A small polar serine sits midway along a helical face of the target, a DUF5619 domain-containing protein from a Deltaproteobacteria bacterium. Charged residues lie toward one end of this face and hydrophobic ones toward the other. The binder is a nanobody, numbered sequentially rather than by an antibody scheme. All structures and binding effects here are computed, not measured, and may be mistaken.

Target: MKITVEVRIPDKDISFDEARALAESVASVYSDDPMLLAWYDRQNDRFFPQVTCCDCGDGRPTWEIYADSRGASVKVVDNDGDYVFLFI

Starting nanobody: QVQLVESGGGLVQPGGRLRLSCAASGFSFRFFNMQWYRQSPGTERELVAAIYSVFNLTDYGDSVKGRFTISRDNAKTTVYLEMNSLKPEDTATYYCSAKGSGTRYWGRGTQVTVSS

In silico complex, binder last:
């Protein structure tokens, strides 16, 4: 992971799609044509990809380990982790 | 339903100026990167200017840098292109574009013709 960007979004009810669009805008500052590899939505307790490897991790979430293994370069963290987006 | 509607094109003399507008609807405009592209007959569509949803960042094609200015008004969900010192090589169809959430949207374009 080359860079982690922390973003504060003042809107209380930002949707996943809005958060994703903002995160892509951030990622395109640091990477040409960024591609979303993984994400986490804390409010709804959802994540992607749904990797179910039981104990392959080092204490990190499976979706983050997946993104790192696929060459993710930009991590965007919205509102202290309400949303996390990982891009190559 | 996403819509991007360009306006402000027309015929102008060399050295003149125009202001293009792109009215956007059907998506959360303030979170999307917005761009102007142009295409002349027989050429590929090229980036003219980009304005990011973050950091007040803009970017310009080399041939228009210093002459064109992109701006946005999030309250009006509109992006603008101020074109100054226009040249015949700026003659093209100008397209508004919105990029976000892995998807790019296009307007139908507005014609700019720079001719004596």
């Amino acid at each position: 992971m080359k860079i982690t960007v922390e973003v504060r979004i003042p809107d209380k009810d930002i949707s996943f799609d809005e958060a994703r669009a903002l995160a892509e805008s951030v990622a395109s500052v640091y990477s040409d044509d960024p591609m979303l590899l993984a994400w986490y939505d804390r409010q709804n307790d959802r994540f992607f990809p749904q990797v179910t490897c039981c104990d392959c991790g080092d204490g990190r979430p499976t979706w983050e380990i997946y993104a790192d293994s696929r060459g993710a370069s930009v991590k965007v963290v919205d509102n202290d982790g309400d949303y996390v987006f990982l891009f190559i | 339903q996403v819509q991007l509607v360009e306006s402000g094109g027309g015929l102008v003399q060399p050295g003149g100026r125009l202001r293009l507008s792109c009215a956007a609807s059907g998506f959360s405009f303030r979170f999307f990167n917005m761009q102007w592209y142009r295409q002349s007959p027989g050429t590929e569509r090229e980036l003219v200017a980009a304005i990011y949803s973050v950091f007040n960042l803009t970017d310009y094609g080399d041939s228009v840098k210093g002459r064109f200015t992109i701006s946005r008004d999030n309250a009006k969900t509109t992006v603008y292109l101020e074109m100054n010192s226009l040249k015949p090589e700026d003659t093209a169809t100008y397209y508004c574009s919105a990029k976000g959430s892995g998807t790019r949207y296009w307007g139908r374009g507005t014609q700019v013709t720079v001719s004596s």

The nanobody's CDR1 reaches that serine, S25, and the nearby E18 and L22. CDR2 covers the target's V26 and V29, while CDR3 meets its D17, R20 and E24. Every swap is made in the nanobody and compared with the running best, initially the starting design.

## Round 1: G100P

G100P makes predicted binding far weaker. The original glycine in CDR3 only grazes the target's A21 and E24, and the variant finds no reliable pose. Proline's rigid ring may distort the loop.

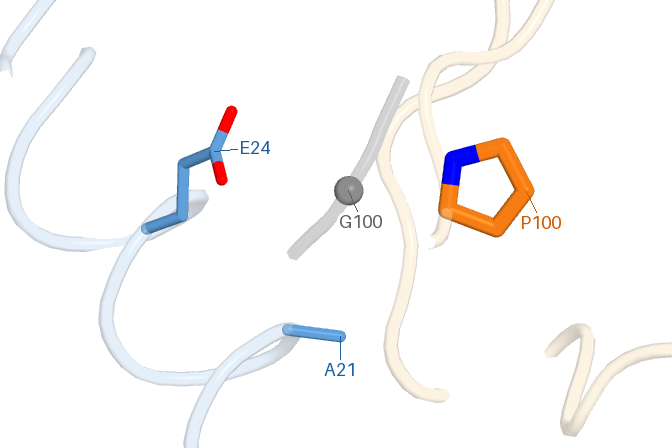
G100P laid onto the earlier pose near A21 and E24, with the old side chain gray, the new one orange and target residues blue. Only one of the repeated predictions is pictured each time, with dashes for its possible hydrogen bonds; the text goes by what most predictions agree on, which may be fewer bonds.

## Round 2: Y52N, S53H, L57V, S101Y

Together, Y52N, S53H, L57V and S101Y are predicted to be highly damaging. They replace side chains resting on the target's V29 (Y52, L57) and R20 (S101), and one hydrogen-bonding to its S25 (S53). With no dependable pose, the blame cannot be divided.

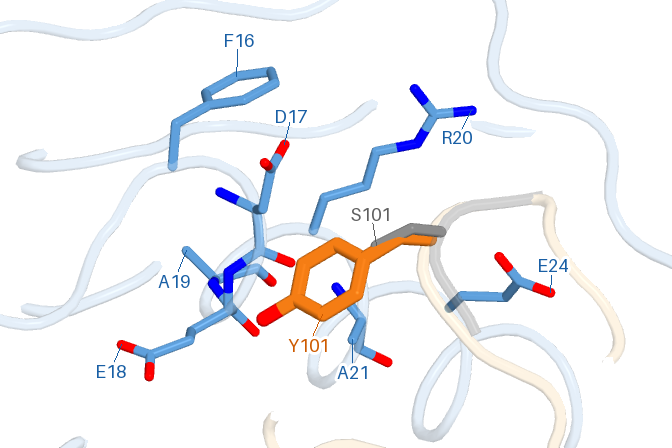
S101Y laid onto the earlier pose, near target residues F16 through A21 and E24.

## Round 3: Y52F

Y52F is predicted to be tolerated, with little change, and is not kept. Tyrosine lies against the target's S28 and V29; in a different pose, phenylalanine meets V26, V29 and Y30. The hydroxyl seems dispensable on this hydrophobic patch.

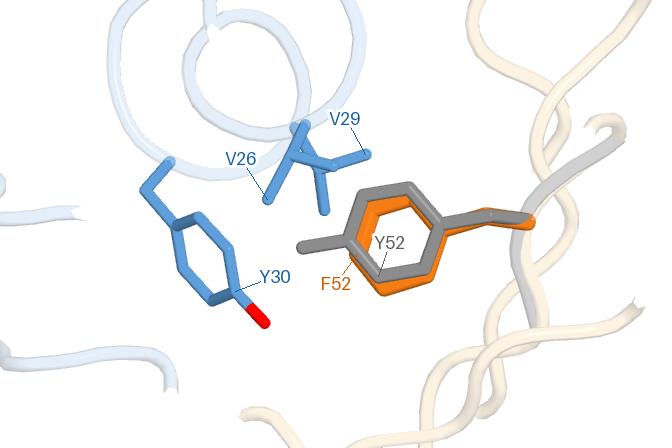
Y52F near V26, V29 and Y30, with the old binder laid onto the new pose.

## Round 4: V54A

With V54A, predicted binding is stronger, giving a new running best. Valine contacts the target's L22, S25 and V26. Alanine keeps the latter two and adds a backbone hydrogen bond to S25, although the binder's F31 leaves L22. Here, a smaller side chain may let the CDR2 backbone approach the helix.

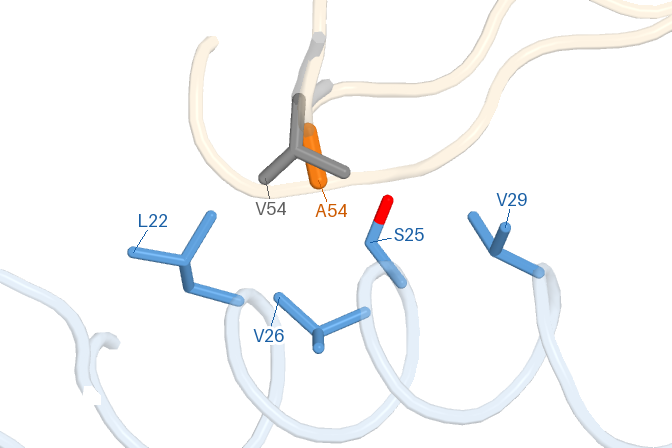
V54A beside L22, S25, V26 and V29.

## Round 5: S53I, K99L, G100L, S101F

The predicted effect of S53I, K99L, G100L and S101F is strongly negative, and no convincing pose emerges. The set removes S53's hydroxyl, which bonds to the target's S25, and K99's salt bridge to its E24, while enlarging two small CDR3 residues. No single cause is isolated.

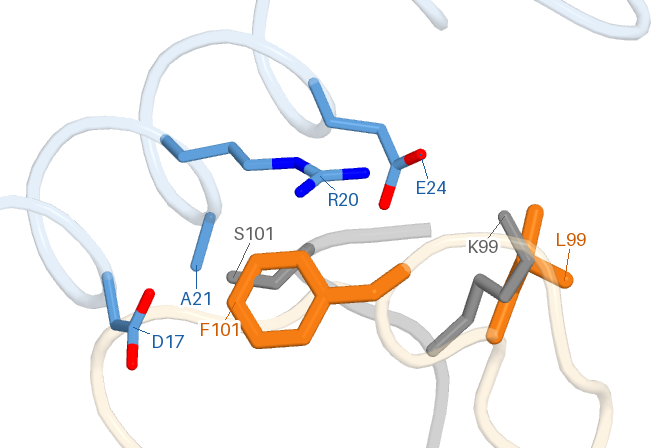
S101F and K99L near D17, R20, A21 and E24.

## Round 6: K99F

K99F weakens predicted binding. Lysine pairs with the target's negatively charged E24, which phenylalanine merely brushes, and the binder's Y52 also slips off V29. Losing the complementary charge is a likely cause.

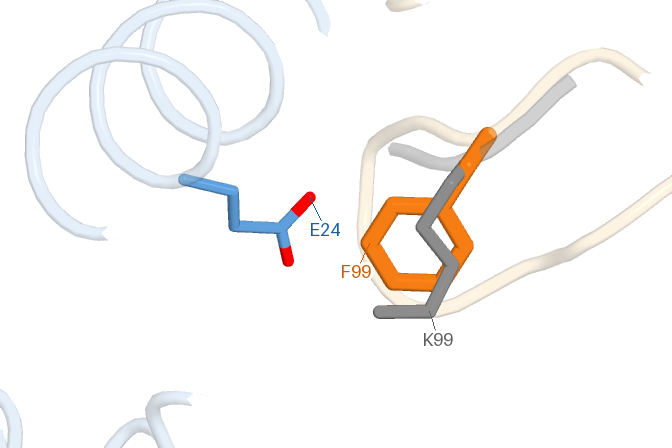
K99F beside E24.

## Round 7: Y52N, S53R, L57G, G100L

Predicted binding is much weaker with Y52N, S53R, L57G and G100L, and the pose is uncertain. Stripping away the Y52 and L57 side chains that cover the target's V29 may hurt, as may placing arginine beside its S25, but these effects cannot be separated.

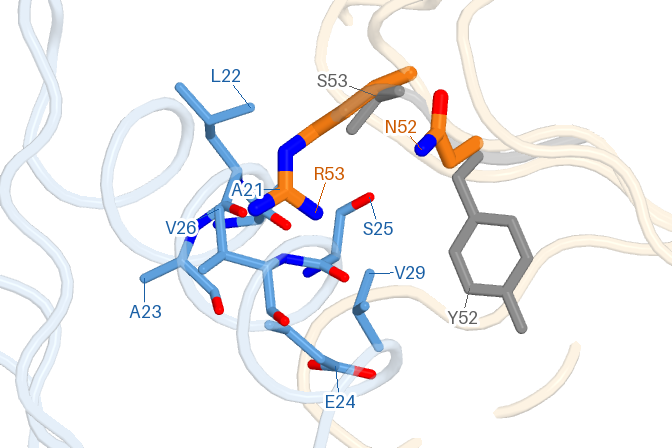
Y52N and S53R laid onto the earlier pose, near target residues A21 through V26 and V29.

## Round 8: G100F

G100F is predicted to be damaging. Glycine lightly touches the target's A21 and E24, whereas phenylalanine finds no lasting partner. The binder's F31 regains L22, but the K99 salt bridge, Y52's contact with V29 and S101's hydrogen bond to the D17 backbone disappear. The ring seems to unsettle the interface in this background.

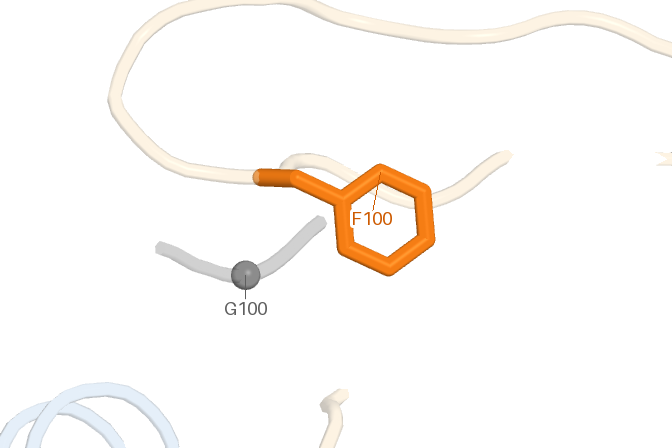
G100F with the old binder laid onto the new pose, and no target residue close enough to draw.

## Round 9: G100L

For G100L, the predicted effect is negative. Leucine likewise trades glycine's faint contacts for no stable ones. The binder's F31 recovers L22, but N33 stops packing against S25, Y52 leaves V29 and K99 loses E24. With these neighbours, the added bulk apparently has nowhere useful to sit.

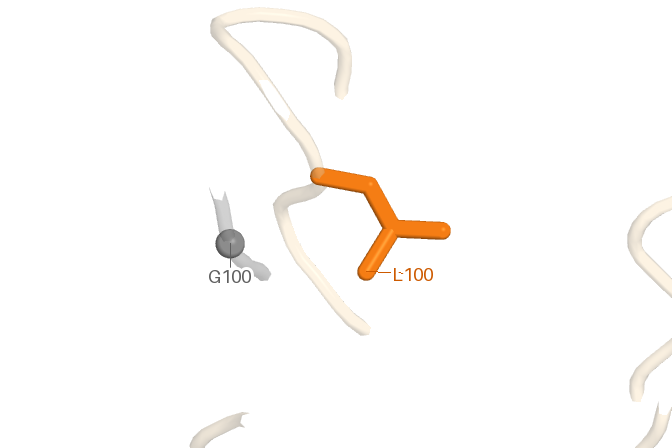
G100L with the old binder laid onto the new pose, and no target residue within drawing range.

## Round 10: S101F

S101F alone makes predicted binding far weaker. Serine hydrogen-bonds to the target's D17 backbone, rests against R20 and bonds to E24 through its own backbone. No credible pose remains with phenylalanine, perhaps because the loop, as arranged here, cannot house a ring.

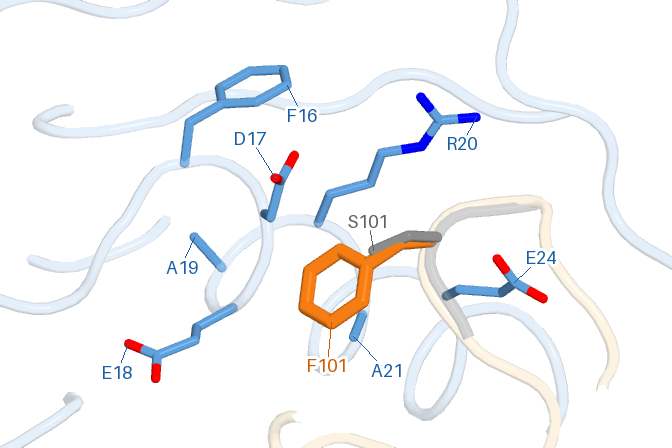
S101F laid onto the earlier pose, near target residues F16 through A21 and E24.

## Round 11: F32V, A54V, G100L, S101F

Combined, F32V, A54V, G100L and S101F are predicted to be advantageous, and all enter the running best. Where F32 lay against the target's A21, the smaller V32 only skims it, and the binder's L100, F101 and F31 now pack there. F101 also spans D17 and R20, keeping the backbone hydrogen bond to E24. The restored V54 contacts V26 but gives up alanine's bond to S25. The binder's N33 and S53 each lose a hydrogen bond to S25 too, while F31 gains one through its backbone.

G100L and S101F were each predicted to be damaging alone. Shrinking position 32 may make room for them over A21, whose methyl side chain suits hydrophobic neighbours, but no variant isolates that explanation.

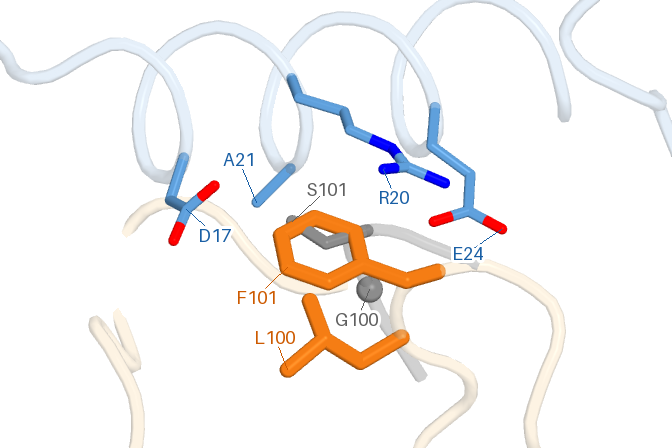
S101F and G100L near D17, R20, A21 and E24.

## Round 12: V32I, Y52L, F101G, G102L

V32I, Y52L, F101G and G102L have a sharply negative predicted effect, leaving no trustworthy pose. The rings covering the target's A21 and V29 are gone, and G102, whose backbone bonds to E24, acquires a side chain. Any of the swaps could contribute.

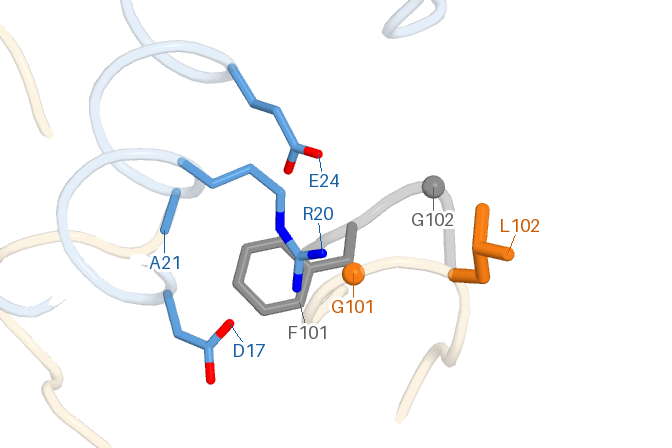
F101G and G102L near D17, R20, A21 and E24.

## Round 13: V54L

Predicted binding is weaker with V54L. Valine sits against the target's V26; leucine reaches L22 instead, and the binder's F55 and L57 both lose V29. The longer side chain may prop CDR2 away from the helix.

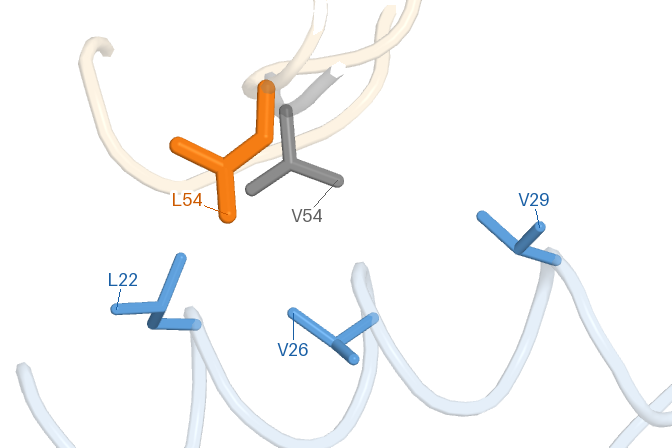
V54L beside L22, V26 and V29.

## Round 14: S53V

S53V has a positive predicted effect and joins the running best. By now the serine only grazes the target's L22 and S25, and valine does the same, so the contacts do not explain the gain. A small nonpolar group may suit the spot once the hydroxyl no longer bonds to S25.

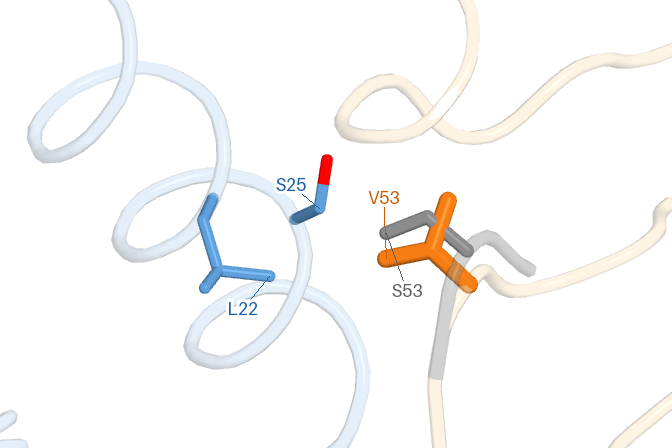
S53V beside L22 and S25.

## Round 15: N33Y

N33Y is predicted to be severely damaging. Asparagine nestles against the target's S25 and hydrogen-bonds with it, whereas the tyrosine variant has no reliable pose. The ring is probably too large for this close polar fit.

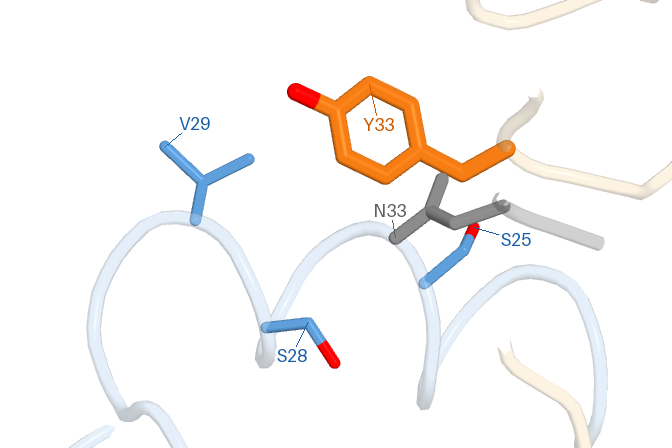
N33Y beside S25, S28 and V29.

## Round 16: Y52F, V53I, L100I, F101I

With Y52F, V53I, L100I and F101I, predicted binding is far weaker and the pose unresolved. The swaps preserve hydrophobic character but reshape the residues covering the target's A21 and V29. Y52F was tolerated earlier, which casts suspicion on the branched isoleucines, though the background differs.

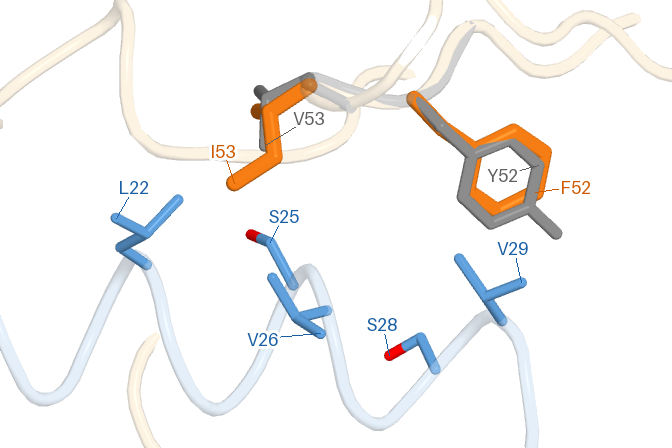
Y52F and V53I laid onto the earlier pose, near L22, S25, V26, S28 and V29.

## What the target wants

The best design comes from round 14 and differs from the start by F32V, S53V, G100L and S101F. Its predicted binding is far stronger, and its interface is modelled with confidence.

Final nanobody: QVQLVESGGGLVQPGGRLRLSCAASGFSFRFVNMQWYRQSPGTERELVAAIYVVFNLTDYGDSVKGRFTISRDNAKTTVYLEMNSLKPEDTATYYCSAKLFGTRYWGRGTQVTVSS

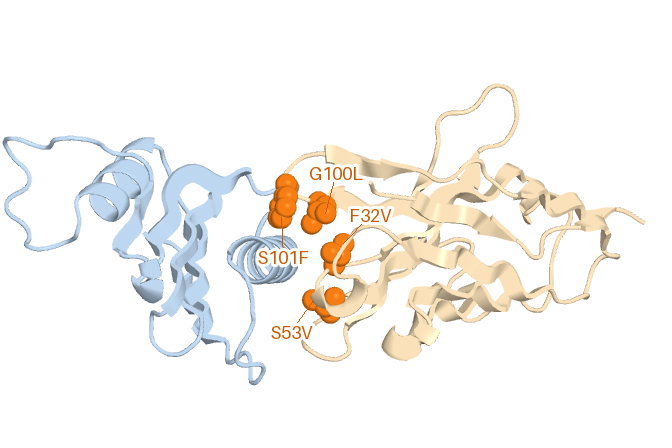
The final complex, with the target pale blue, the binder pale orange and side chains that differ from the start as orange spheres.

The predictions favor hydrophobic cover on both sides of a polar centre. The binder's F31, L100 and F101 surround the target's A21, with the latter two favored only as part of the set including V32. The binder's Y52, F55 and L57 cover V29, supported by compact side chains at 53 and 54. Between these patches, the binder's N33 hydrogen-bonds to the target's S25.

Around the edges, the binder's S28 bonds to E18, and the backbones of F101 and G102 bond to E24. A positive charge at 99 appears useful, pairing with the target's E24 at first and its D33 in the final design.

The predictions disfavor aromatic rings at binder positions 33 and 99, leucine at 54, proline at 100, and enlarging 100 or 101 without adjusting the surrounding residues.